The surface we are looking at belongs to bacterial translation initiation factor IF-1. It is mostly beta strand, with hydrophobic side chains lying among charged ones and a short helix at one edge. A nanobody covers it with its CDR loops and part of its framework.

Here is the target: MAKEELIEMEGKVTNVLRNQCYRVELENGKEVHAYTSGKMRRFRIRIVLGDKVILEMSPYDLTKGRINYRVKN

And here is our starting binder: QWQLVESGGGLVQAGGSLRLSCTASGFTFSTLLLGWYRQTAGNEREWVAFISTKGATVYADSVEGRFTISRDNAKNTVYLQMNSLKPEDTAVYYCAALERDHRTGEATLYWGQGTPVTVSS

Predicted complex (target, then binder):
Amino acid sequence: MAKEELIEMEGKVTNVLRNQCYRVELENGKEVHAYTSGKMRRFRIRIVLGDKVILEMSPYDLTKGRINYRVKN
Amino acid sequence: QWQLVESGGGLVQAGGSLRLSCTASGFTFSTLLLGWYRQTAGNEREWVAFISTKGATVYADSVEGRFTISRDNAKNTVYLQMNSLKPEDTAVYYCAALERDHRTGEATLYWGQGTPVTVSS
């Protein structure tokens, strides 16, 4: 099995797209395309505009991420 | 009971250095996502730096190249090394920890009490 080299990043949802995809602005100001993980879909967690989320990102593609957590407020 | 305790703040001349520390208790530290924020009076907290469980780091543009975040899991401590300090870096600095709950898909953000840093010209 290939080794995973993923980076956790925090960001804020700036746009809700189709098919459980989102635009997310990272804390460093950069915007990425993100999608929810299967785990979050099974938890039935709804992601809305303005939510703070935690993403996994590949260091080899910093334009995309997978949302694994919604931060509670 | 959990705690996040910052230390290392103080008064320093521009161009100087400080090292902030934040010691966590009541957490499984190696699984925390950790960061530093800062706040000036009348403003929202501004993100400064972030470190993942695997040691990957990200910085705000205003501090990149001058500040270094690091973690020592054996000591349950996250650090912020601040070099080439500017008066604009004057703020209360807060340690932040994100505790993820993989059973619910939610995370909780915890804050320390803050440590003040003043950079004089």

Nothing here rests on measurement; every structure and every effect is predicted. Each step mutates the best variant so far, which we call the working design.

## Step 1: S52H/R100N

We begin around the target's E8, which rests against the binder's S52 in CDR2 and forms a salt bridge with R100 in CDR3. That arginine also touches target I54 and Y69. The S52H/R100N mutations severely compromise predicted affinity. No reliable pose emerges, and we cannot divide the blame.

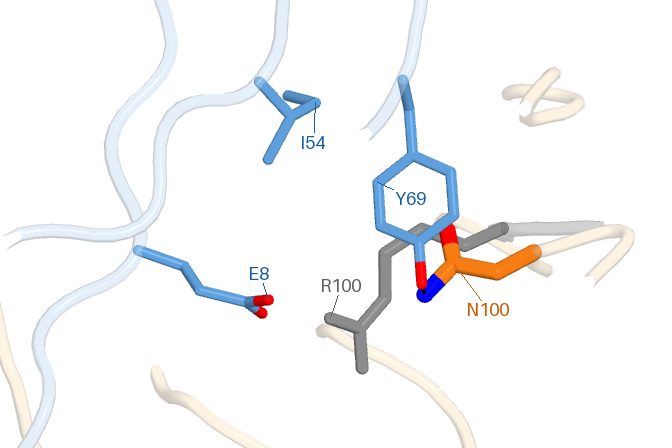
R100N beside target E8, I54 and Y69, with the old side chain gray, the new one orange and target residues blue. Only one of the repeated predictions is pictured each time, with dashes for its possible hydrogen bonds; only those that persist from model to model count as bonds in the text.

## Step 2: H102Y/T104V

In CDR3, H102 makes a backbone hydrogen bond to target K39, while T104 grazes target F43 and I45. For binding, H102Y/T104V is predicted to be inferior to the working design. Without a dependable model of the complex, the cause stays open.

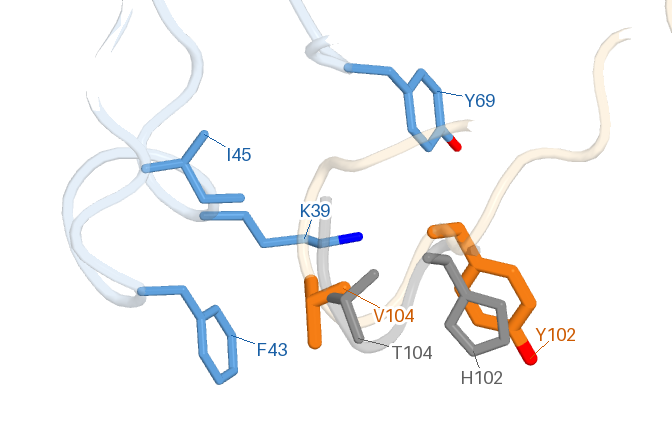
H102Y/T104V near target K39, F43, I45 and Y69.

## Step 3: E106Q

The binder's E106, also in CDR3, forms a salt bridge with target R70 and leans on K72. All told, the E106Q variant is computed to bind far more weakly. Its placement is uncertain; perhaps the amide gives up the charge pairing and offers nothing in exchange.

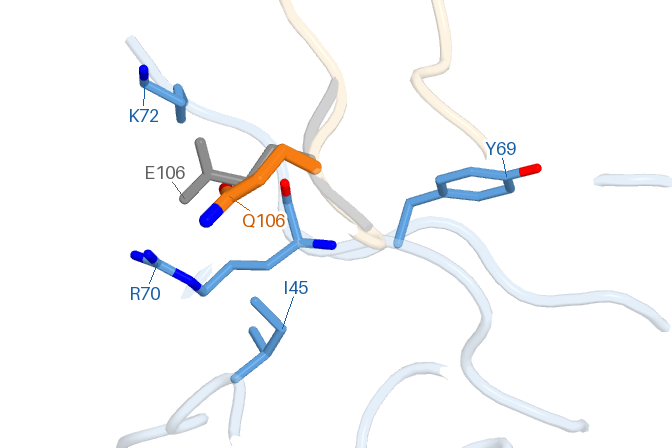
E106Q near target R70 and K72.

## Step 4: F50I

F50, in CDR2, lies against target E8. The F50I form is expected to grip much less tightly. We get no trustworthy pose, but a smaller, branched side chain may be a poor substitute for the flat ring.

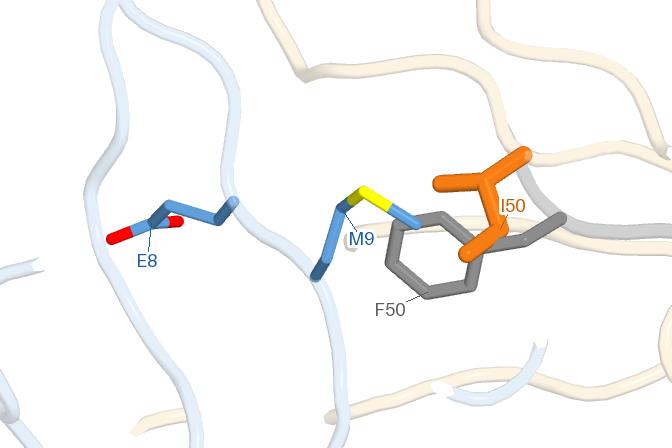
F50I beside target E8 and M9.

## Step 5: G105V

G105, in CDR3, is hydrogen-bonded to target R70, backbone to backbone. The binder bearing G105V is predicted to perform about like the working design, so glycine stays. Valine keeps the bond and reaches K39, M40 and F43 on the target's helix, apparently to little benefit.

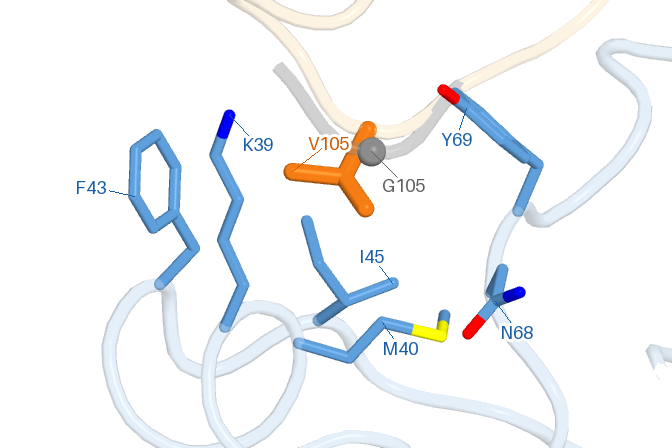
G105V facing target K39, M40, F43 and I45.

## Step 6: G105L

Now that same glycine, with its backbone bond to target R70, becomes leucine. With G105L applied, predicted binding is enhanced, and we carry it forward. Leucine preserves the bond and touches target K39, M40, F43 and also I45. Its longer reach probably buries more of this largely hydrophobic patch than valine does.

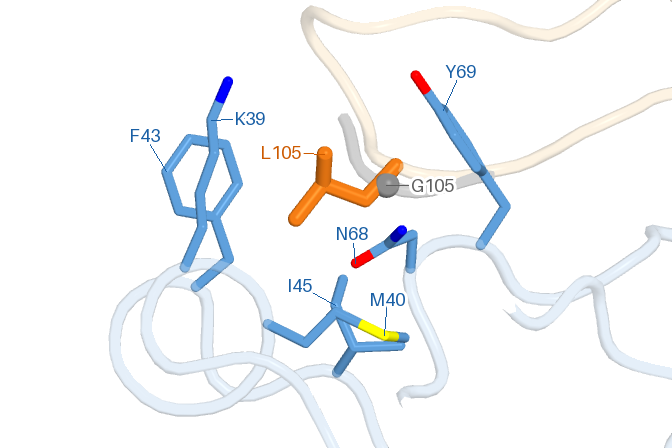
G105L facing target K39, M40, F43 and I45.

## Step 7: T53A/L109T

T53 in CDR2 only brushes target E8, as L109 in CDR3 does target K52 and V71. The T53A/L109T mutations greatly boost predicted affinity, and both join the working design.

The new residues also make scant contact, but things shift elsewhere. Binder W47 gains target M9, binder A56 gains E5, and binder F50 moves from E8 to E10. Meanwhile the binder's Y37 loses its hydrogen bond to target E10, and L98 leaves target V71. The nanobody may sit better overall, though these contacts do not clearly explain the gain.

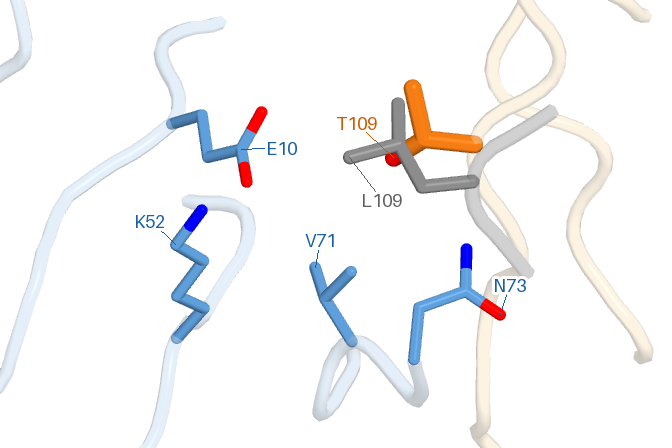
L109T near target E10, K52 and V71.

## Step 8: L33E

L33, in CDR1, rests on target E8 and I54. In modelled binding, L33E makes the binder far inferior to the working design. The glutamate loses I54 and brings its negative charge close to E8, so repulsion is a likely cause.

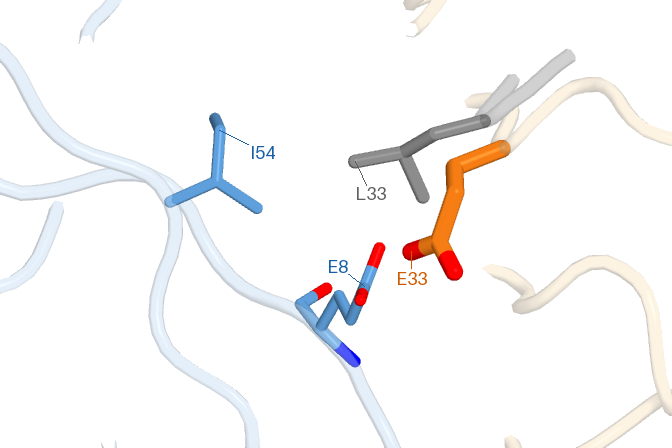
L33E beside target E8 and I54.

## Step 9: L33F/L105G

We replace two binder leucines: L33, on target E8 and I54, and L105, on the helix patch. Overall, the L33F/L105G variant is expected to bind far more weakly. No convincing pose results. Undoing the gain at 105 probably hurts, and the ring's own effect is not isolated.

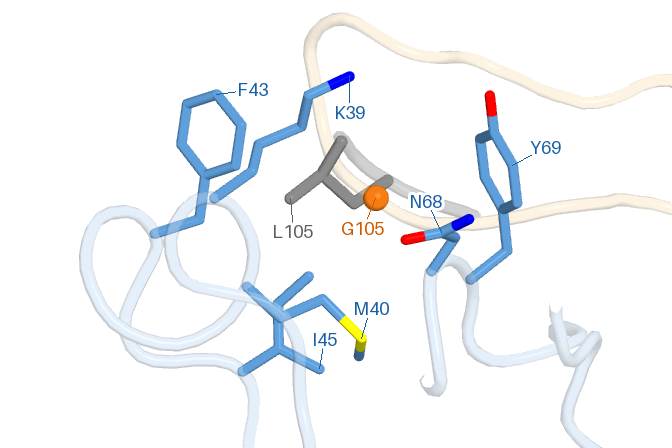
L105G facing target K39, M40, F43 and I45.

## Step 10: V58W

V58, in CDR2, now sits against target I7 and M9. The V58W form grips much less tightly in the prediction. Tryptophan keeps I7 but trades M9 for target L62, and binder S52 loses target E8. The bulky ring may push CDR2 out of position.

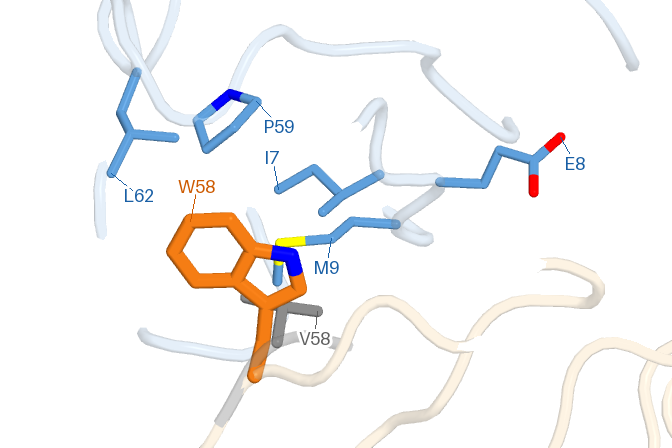
V58W among target I7, M9 and L62.

## Step 11: F50L/L105I

Binder F50 covers target M9 and E10, while L105 occupies the helix patch. The binder bearing F50L/L105I is predicted to underperform the working design badly. Isoleucine retains the patch and adds target Y69, but L50 merely skims the surface. Given step 4, the missing ring is the likelier culprit.

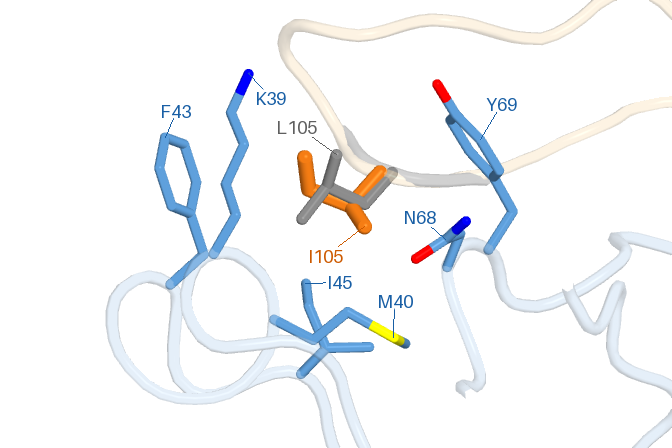
L105I facing target M40, F43, I45 and Y69.

## Step 12: L105G/T109F

Here L105, on the helix patch, changes alongside T109, which grazes target E10 and V71. With L105G/T109F applied, computed binding is sharply reduced. Phenylalanine settles onto E10 and V71, but glycine keeps only its backbone bond, and binder L33 and R100 both lose target I54. Those losses seem to outweigh the added contact.

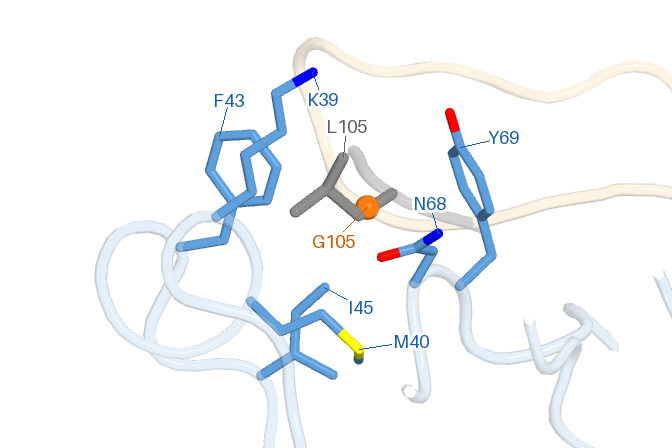
L105G opposite target K39, M40, F43 and I45.

## Step 13: V58L/A107D

Binder V58 touches target I7 and M9, and the backbone of A107, in CDR3, pairs with that of target R70 and K72. The V58L/A107D mutations heavily compromise predicted affinity. The pose is unresolved. A partly buried aspartate could disturb the backbone pairing, though the larger residue at 58 may also contribute.

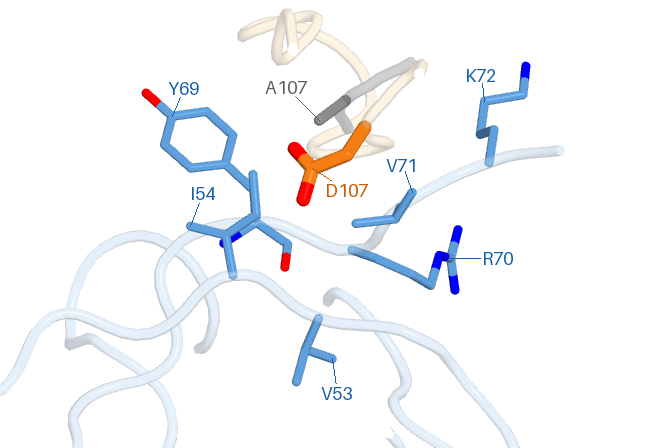
A107D laid onto the earlier design's pose, near target I54, R70, V71 and K72.

## Step 14: R100L/H102K

Recall that binder R100 meets target E8, I54 and Y69, and H102 bonds through its backbone to target K39. For predicted binding, R100L/H102K is roughly on par with the working design, which we keep. Leucine retains only Y69, and lysine preserves the backbone bond. In this pairing, the salt bridge to E8 appears dispensable.

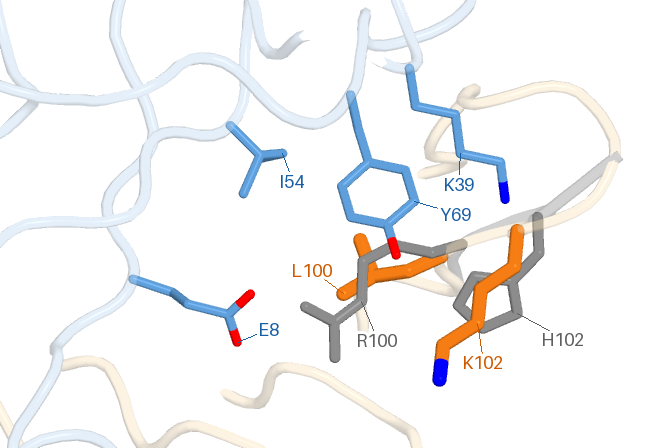
R100L/H102K near target E8, K39, I54 and Y69.

## Step 15: T104R/L105N

Binder T104 just reaches target I45, beside L105 on the helix patch. All told, the T104R/L105N variant is modelled to bind far more weakly. Arginine stays peripheral. Asparagine gains a hydrogen bond to the backbone of target N68 but gives up F43 and I45, probably a poor exchange on a greasy surface.

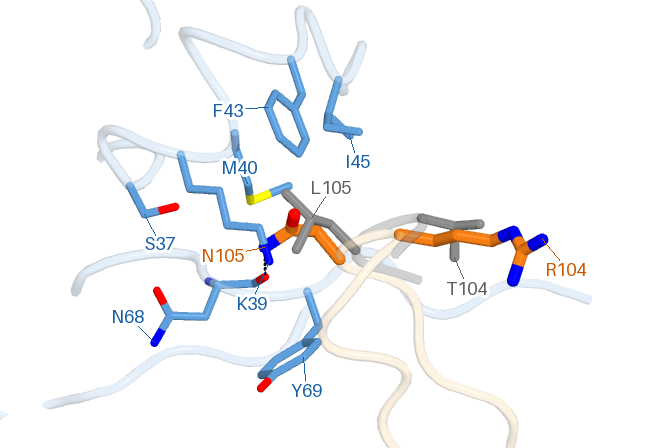
T104R/L105N near target M40, F43, I45 and N68.

## Step 16: R100L/T109I

We return to R100, on target E8, I54 and Y69, together with T109, lightly touching target E10 and V71. The R100L/T109I form is predicted to grip far less tightly. Leucine again keeps only Y69, and isoleucine just brushes E10. This time binder L33 also loses I54, and binder S52 loses E8, which may explain the contrast with step 14.

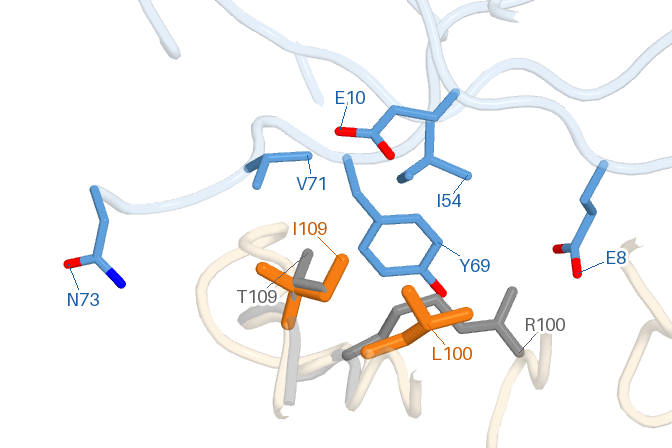
R100L/T109I near target E8, E10, I54, Y69 and V71.

## Step 17: L33Y

Binder L33, against target E8 and I54, now becomes tyrosine. The binder bearing L33Y is expected to fall far short of the working design. Tyrosine hydrogen-bonds to E8 but loses I54, while binder W47 and F50 come off target M9. The ring is plausibly too large here.

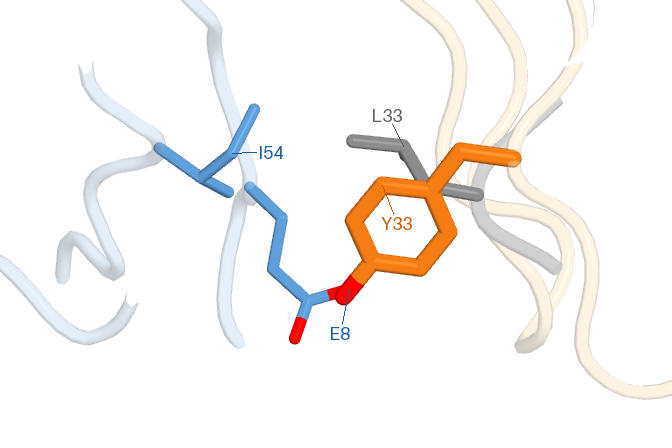
L33Y beside target E8 and I54.

## Step 18: H102E/E106I

Binder H102 has its backbone bond to target K39; E106 pairs with target R70 and touches K72. With H102E/E106I applied, predicted binding is enhanced, and we keep both.

E102 retains the backbone bond, adds a salt bridge to K39, and both hydrogen-bonds to and rests on target Y69. I106 lies along R70 and K72, and binder T108 gains K72. Unlike glutamine in step 3, this pair may repay the lost salt bridge, though neither mutation can claim the credit alone.

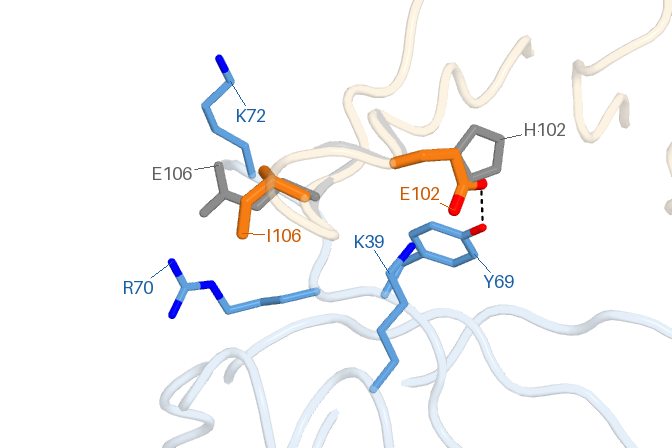
H102E/E106I among target K39, Y69, R70 and K72.

## What this target wants

The best design of the series carries T53A/H102E/G105L/E106I/L109T and is predicted to bind far better than the start, with a confidently modelled interface.

Its sequence is: QWQLVESGGGLVQAGGSLRLSCTASGFTFSTLLLGWYRQTAGNEREWVAFISAKGATVYADSVEGRFTISRDNAKNTVYLQMNSLKPEDTAVYYCAALERDERTLIATTYWGQGTPVTVSS

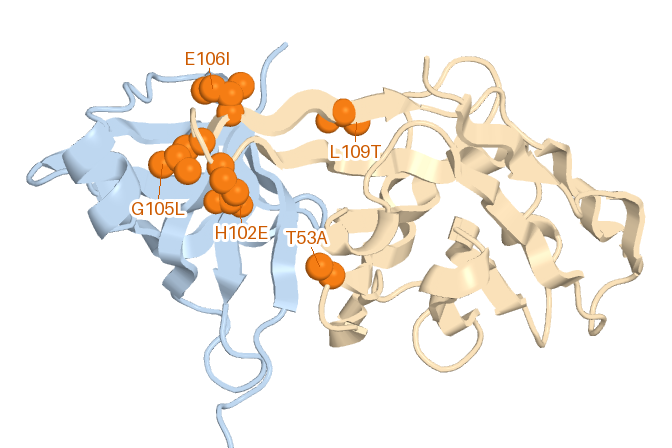
The final complex, with the target pale blue, the binder pale orange and side chains that differ from the start as orange spheres.

The predictions favor a CDR3 whose backbone, at 105 and 107, pairs with the target's R70 and K72. They favor leucine at 105 for the hydrophobic helix patch, and glutamate at 102, facing target K39 and Y69, together with isoleucine at 106. At the binder's margins, alanine at 53 and threonine at 109 are favored as a pair.

Over the target's strands, they prefer the binder's medium-sized hydrophobic L33, aromatic F50 and compact V58, with framework Y37 and W47 alongside. R100 suits target E8, although one combination does without it.

In the binder, they argue against an acid or a large ring at 33, an aliphatic residue at 50 and tryptophan at 58. Less certainly, because the evidence comes from paired mutations, they also disfavor asparagine at 105 and aspartate at 107.